# Minibinder substitutions against an AsnC family regulator

A lone tyrosine sits on a helix of the target site, beside a β-strand whose backbone is available for pairing. The target is an AsnC family transcriptional regulator from a Marinimicrobia bacterium, possibly one domain of it, and the binder is a 90-residue miniprotein. All structures are models, and every statement about binding rests on a computed assessment of the interface rather than a measurement.

Target sequence: MQIDRTDKGILSELQSNARITNTELAKRVNLSPSSTLERVKKLEASGIIQQYVTLLNTKKAGYTCITFVEVTLARHGETPVKNFFKSITDMDEVLECHHITGEGDFLLKIATRDIPHYDELILHGLSALSNVQHLKTSVILSTFKHQTQLPI

Starting binder: MSELERFKENFPYANLIIYQFRGIARIEIQGNISDEKYLKFRNYLLRRAKRLGLEVKVRRGKNKVIITPPEKDALRILMLILSFDEEGAQ

A model of the two together, with the target as the first chain:
Amino acid sequence: MQIDRTDKGILSELQSNARITNTELAKRVNLSPSSTLERVKKLEASGIIQQYVTLLNTKKAGYTCITFVEVTLARHGETPVKNFFKSITDMDEVLECHHITGEGDFLLKIATRDIPHYDELILHGLSALSNVQHLKTSVILSTFKHQTQLPI
Amino acid sequence: MSELERFKENFPYANLIIYQFRGIARIEIQGNISDEKYLKFRNYLLRRAKRLGLEVKVRRGKNKVIITPPEKDALRILMLILSFDEEGAQ
Repeated sequence: MQIDRTDKGILSELQSNARITNTELAKRVNLSPSSTLERVKKLEASGIIQQYVTLLNTKKAGYTCITFVEVTLARHGETPVKNFFKSITDMDEVLECHHITGEGDFLLKIATRDIPHYDELILHGLSALSNVQHLKTSVILSTFKHQTQLPI
Repeated sequence: MSELERFKENFPYANLIIYQFRGIARIEIQGNISDEKYLKFRNYLLRRAKRLGLEVKVRRGKNKVIITPPEKDALRILMLILSFDEEGAQ
């Protein structure tokens, strides 16, 4: 699917404020409301608009410990990787899981309420998985930029 | 004030890195730590760990402080590290 200049405008506005009304969106991209709605539906159906979500302030939500955890597996290949992902899916505290290049195999972003919660999750969650060889945790001390918008 | 906010105040511009083999095996404070702060921190941690009956090793590496907690109750050592207050350690 190819996107034109108007589609890019729609995506830019939606990335800034997904609660924008169709009428206001149409005004900003110089289309009728019906044409705007049709384009938005097409962009959703194409999958370029993946989902709509709300971002929370982690500290105000009670999540004071955000970490990146590099995971090294003992065994590699398609099946061990898929089994690891299956295990991670059940851990709600794991916000992101990436297969990476470099020294470790995976990079997780984990949100916990505090350090004791983090330790419990590591000890009885990640370290208990049979294929996990070792972990390296980098504790996030400050977040200076957290942007989700793509510069289209 | 959270434990991580206290850590940031006492070790500005330092990183906190935790290495695990089954449990916490090594904790590093990575950054340029003054000799005075290192000695205050080391004496604080050794004193508090002794009070709790916990063995801990603290040493200095290149641009870092290396803490080796006991196999048992390593979380308590991590919580002591996060509780360090340079003003109270004098």

The binder's first strand pairs with target L135, T137 and V139. Its first helix reaches target K59, L141 and S142, while its third lies against the helix bearing the tyrosine, Y118. Each mutant is built on and compared with the working design, the best so far. Substitutions always refer to the binder.

## The first helix and the paired strand

The first mutant combines E5W, L16T and L75R. Binder E5 forms a salt bridge with target K59, L16 packs against target V139 and shares a backbone hydrogen bond with it, and L75 rests on target P116 and D119. The mutant is predicted to bind much more weakly, and no reliable pose emerges. Losing a charge pair and two leucine contacts could all contribute, but their effects cannot be separated.

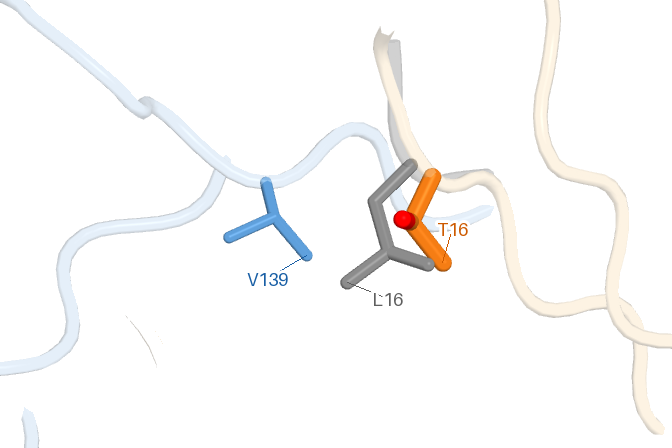
L16T beside target V139, laid onto the earlier design's pose, with the old side chain gray, the new one orange and target residues blue. In every panel, a dashed line is a polar contact in that particular model; the text follows the consensus of the predictions, so the two can differ.

A14G alters a loop alanine that only grazes target L141. Predicted binding is weaker. The glycine grazes L141 too, but binder K8 stops packing against that residue, perhaps because a more flexible loop holds the first helix less firmly.

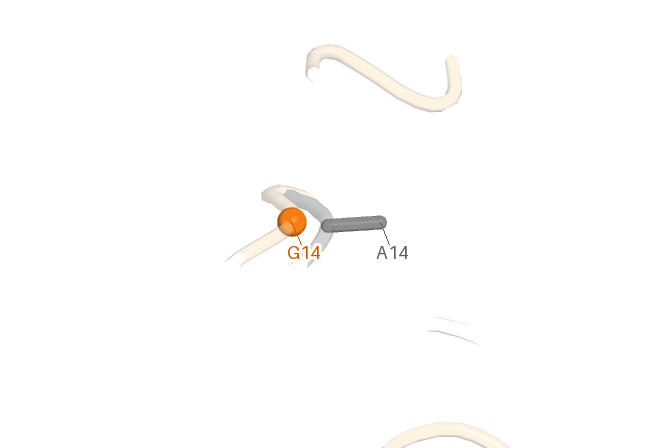
A14G, with no target residue close enough to be drawn.

Q20L, M79E and G88E come together. Binder Q20 hydrogen-bonds to target Y118, packs against I122 and L135, and pairs with the L135 backbone. Binder M79 lies on target I115, and G88 has no stable contact. This mutant is predicted to bind more weakly. L20 keeps only the L135 contacts, E79 just brushes target P116, and E88 remains free, although binder L75 now reaches I115. Either the reduced contact at position 20 or a charge replacing nonpolar packing at 79 could be responsible.

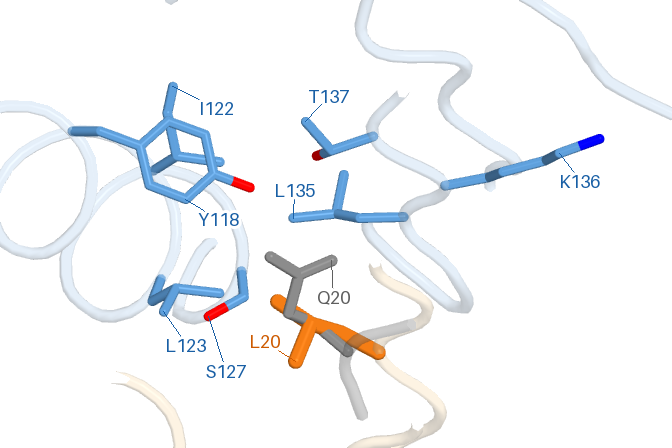
Q20L among target Y118, I122, L135 and their neighbors.

K8L replaces a lysine that packs against target L141 and hydrogen-bonds to both its backbone and S142. The result is predicted to bind more weakly, with no dependable pose. Leucine offers a greasy surface but no side-chain donor, which suggests that the hydrogen bonds matter here.

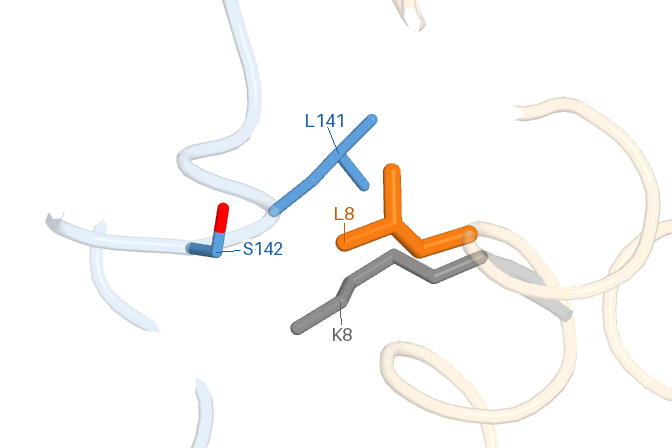
K8L near target L141 and S142.

Q20H exchanges the glutamine that contacts target Y118, I122 and L135. The mutant is predicted to bind more tightly and becomes the working design. H20 retains the backbone pairing and packs against all three residues, without the hydrogen bond to Y118. That bond is apparently dispensable, and a flat ring may fit this spot better than glutamine does.

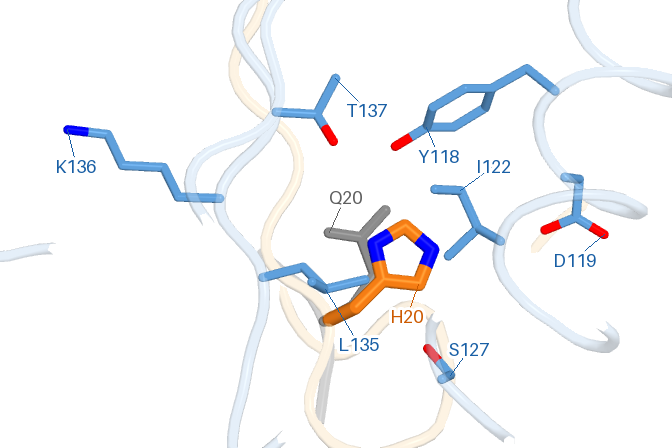
Q20H with target Y118, I122, L135 and nearby residues.

## Along the strand and behind it

N15I, L16M and R22H are introduced at once. In the working design, binder N15 skims target L141, L16 pairs with and packs against V139, and R22 lightly touches L123 and S127. Much weaker binding is predicted. M16 preserves both V139 contacts and H22 keeps the light touches, while I15 makes no lasting contact and binder K8 loses its packing on L141. These modest changes do not readily explain so large a drop, and no single substitution can be blamed.

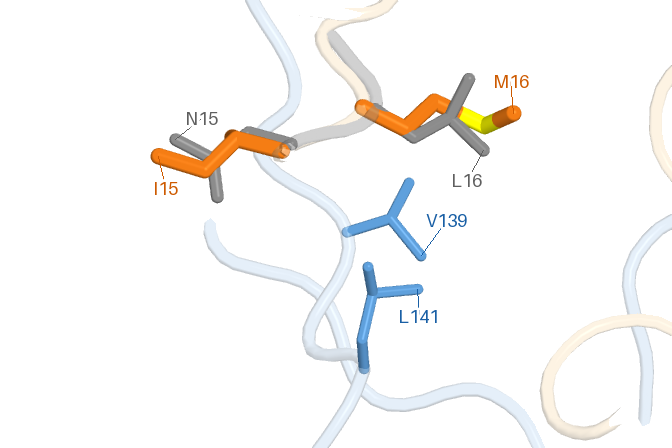
L16M and N15I near target V139 and L141.

L16Q changes only the leucine lying on target V139. This mutant is predicted to bind far more weakly, and it cannot be placed with confidence. Glutamine has the same backbone groups for pairing, so the likely cause is a polar side chain where nonpolar packing is needed.

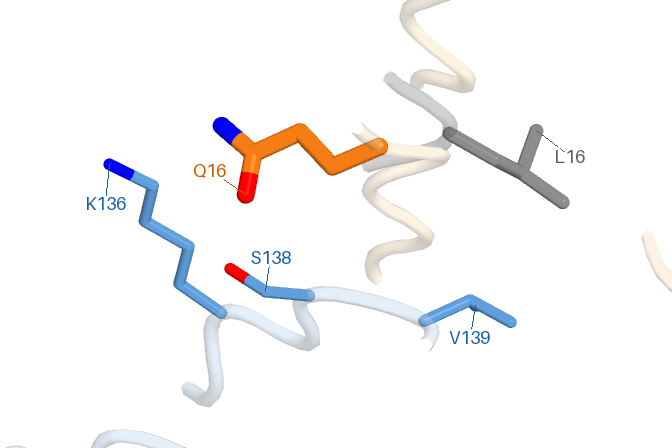
L16Q laid onto the earlier design's pose, near target K136, S138 and V139.

Another mutant carries Y13G, Y19H and R59K. Of the original residues, only binder Y19 has a steady contact, packing against target K136. The combination is predicted to bind more tightly, and all three substitutions enter the working design. H19 keeps the K136 contact and adds packing and a hydrogen bond with target H134, while binder G13 and K59 stay off the interface. Elsewhere, binder E71 gains target L123 and L75 gains I115, whereas binder L4 loses contacts it had picked up with C65 and I115, and H20 leaves Y118. The new hydrogen bond is a plausible contributor, but Y19H is not tested alone.

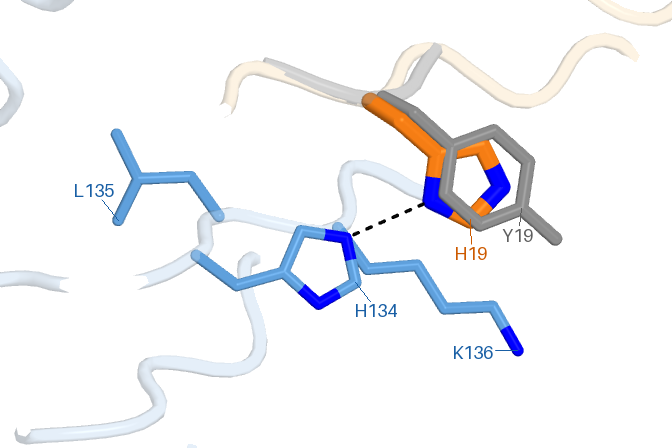
Y19H beside target H134, L135 and K136.

K40R affects a residue of the second helix with no regular target contact. Predicted binding is essentially unchanged, and the substitution is not kept. Arginine also stays clear of the target and preserves the charge.

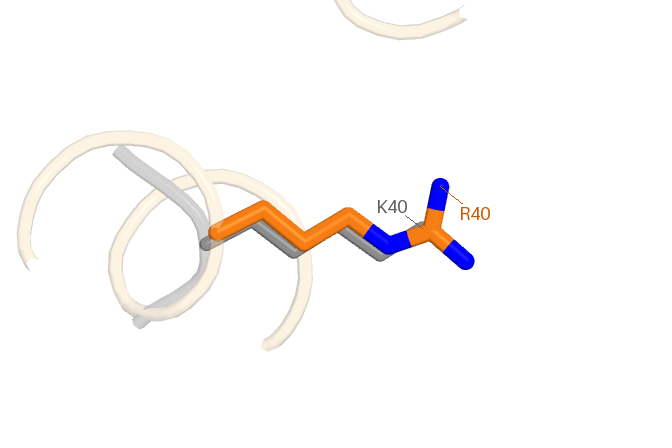
K40R, with no target residue within drawing range.

L16H puts histidine in place of the leucine against target V139. The mutant is predicted to bind much more weakly and yields no credible pose. As with glutamine, a polar group seems a poor partner for valine.

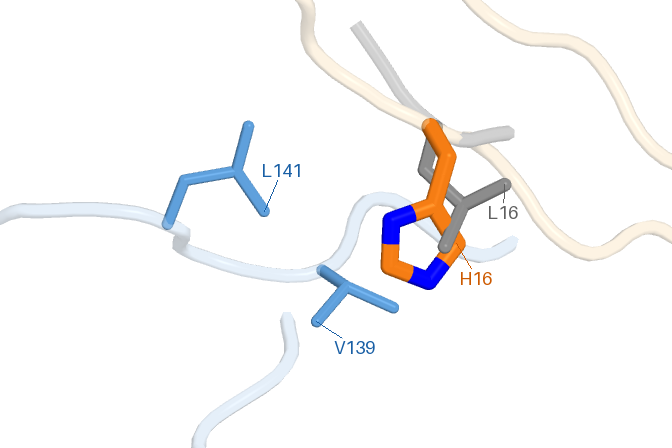
L16H near target V139 and L141.

I18L swaps in an isomer for the isoleucine that packs against target Y118 and pairs with the T137 backbone. Here the prediction is for far weaker binding. L18 keeps both interactions and adds packing on T137 and V139, while binder E71 loses target L123. More contacts evidently need not help. Isoleucine's β-branched shape favors strands and may seat this one better, although the contacts alone do not account for the size of the loss.

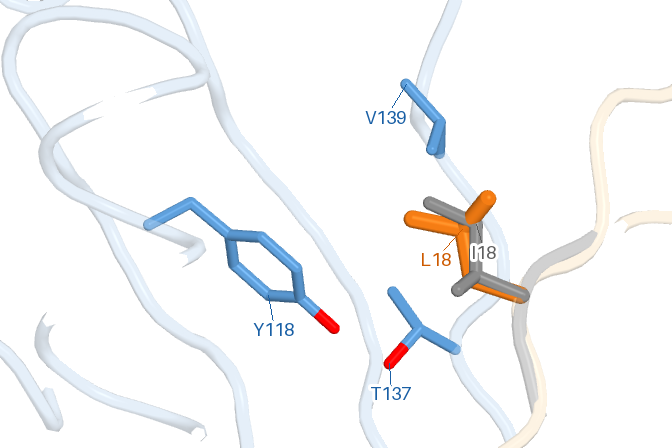
I18L among target Y118, T137 and V139.

A25V lies in the second strand, where alanine makes no persistent contact with the target. Tighter binding is predicted, so the valine joins the working design. It makes no such contact either. The benefit is presumably indirect, perhaps through a steadier sheet behind the paired strand.

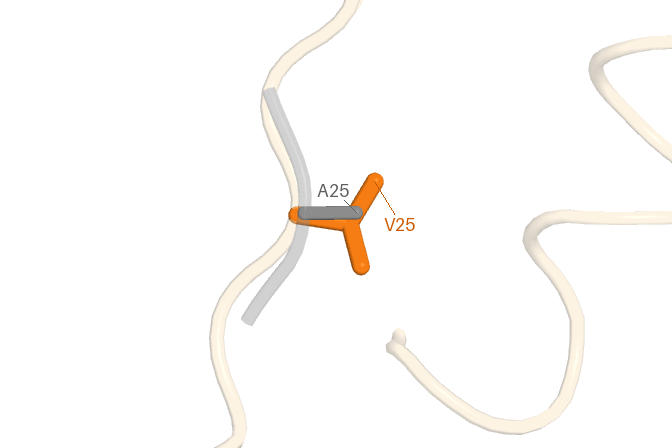
A25V, with no target residue near enough to be shown.

K57E reverses a charge on the third strand, away from the interface. The mutant is predicted to bind about as tightly as before and is set aside. Glutamate likewise has no steady partner on the target, so charge appears to matter little here.

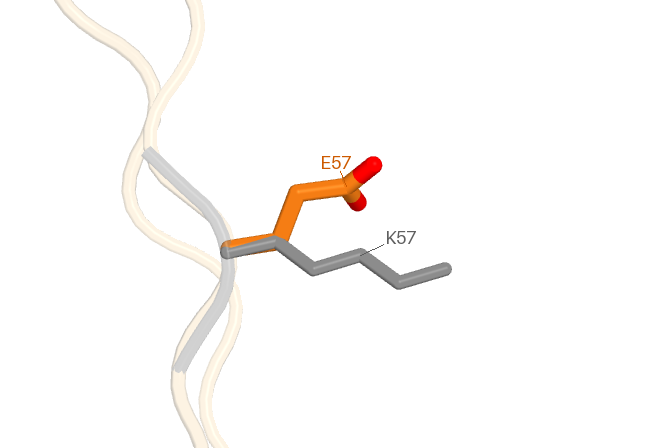
K57E, with no target residue close enough to appear.

## The third helix and the adjoining strand

L16R, F21H and L78V change three nonpolar contacts: binder L16 with target V139, F21 with H134, and L78 with I115. This mutant is predicted to bind much more weakly, and its pose is uncertain. Given the glutamine and histidine results, arginine at position 16 might suffice to cause this, leaving the other two effects unknown.

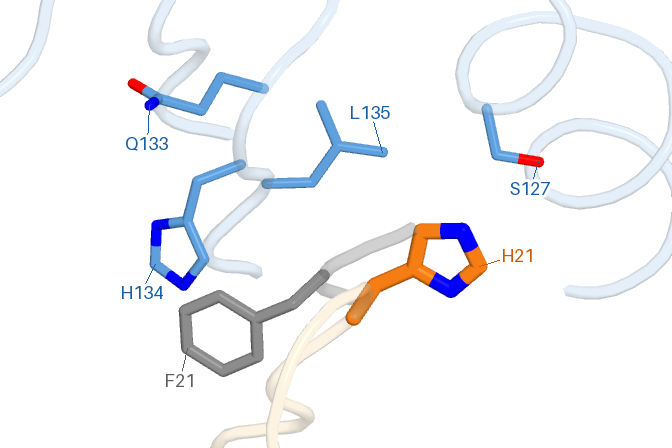
F21H near target S127, Q133, H134 and L135.

L78A shortens the leucine resting on target I115. The mutant is predicted to bind more weakly. Alanine makes no stable target contact, and is probably too short to share in covering I115.

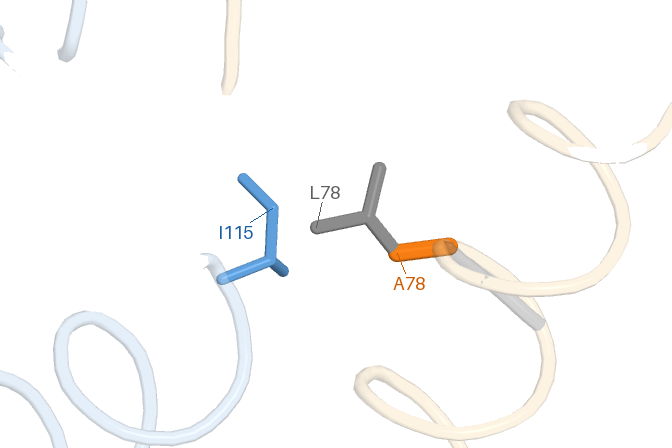
L78A opposite target I115.

I17V trims one carbon from an isoleucine that packs against target K136 and S138. Predicted binding stays about level, and the working design retains isoleucine. Valine keeps K136 but loses S138, suggesting that the latter contact contributes little.

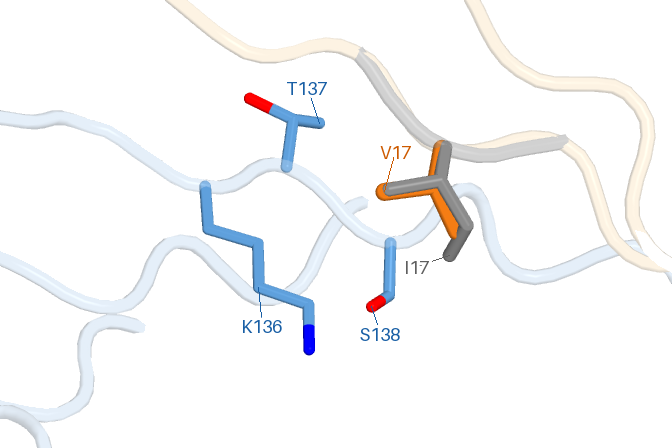
I17V beside target K136, T137 and S138.

## The whole interface

The best design overall carries Y13G, Y19H, Q20H, A25V and R59K. It is predicted to bind much more tightly than the starting binder, with a confidently modelled interface.

Final binder: MSELERFKENFPGANLIIHHFRGIVRIEIQGNISDEKYLKFRNYLLRRAKRLGLEVKVKRGKNKVIITPPEKDALRILMLILSFDEEGAQ

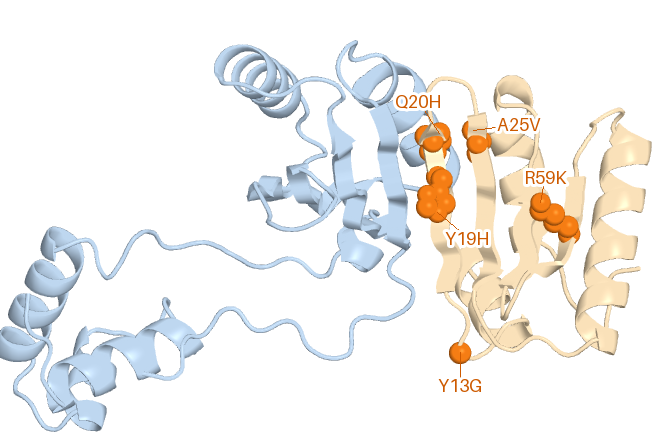
The final complex, with the target pale blue, the binder pale orange and side chains that differ from the start shown as orange spheres.

The predictions favor a binder strand paired through positions 16, 18 and 20 with target V139, T137 and L135. They prefer leucine at 16, isoleucine at 18 and histidine at 20, the last packed against target I122 and L135. Histidine at 19 reaches target H134, though its benefit is seen only in combination, and position 17 accepts isoleucine or valine.

On the flanks, the models favor lysine at binder position 8 to hydrogen-bond with target L141 and S142. They also favor a sizeable nonpolar side chain at 78, which covers target I115 together with binder L75, M79 and L82. Away from the main contacts, alanine is preferred to glycine at 14, and valine to alanine at 25. The changes to avoid, on these predictions, are polar residues at 16, leucine at 8 or 18, and truncation to alanine at 78.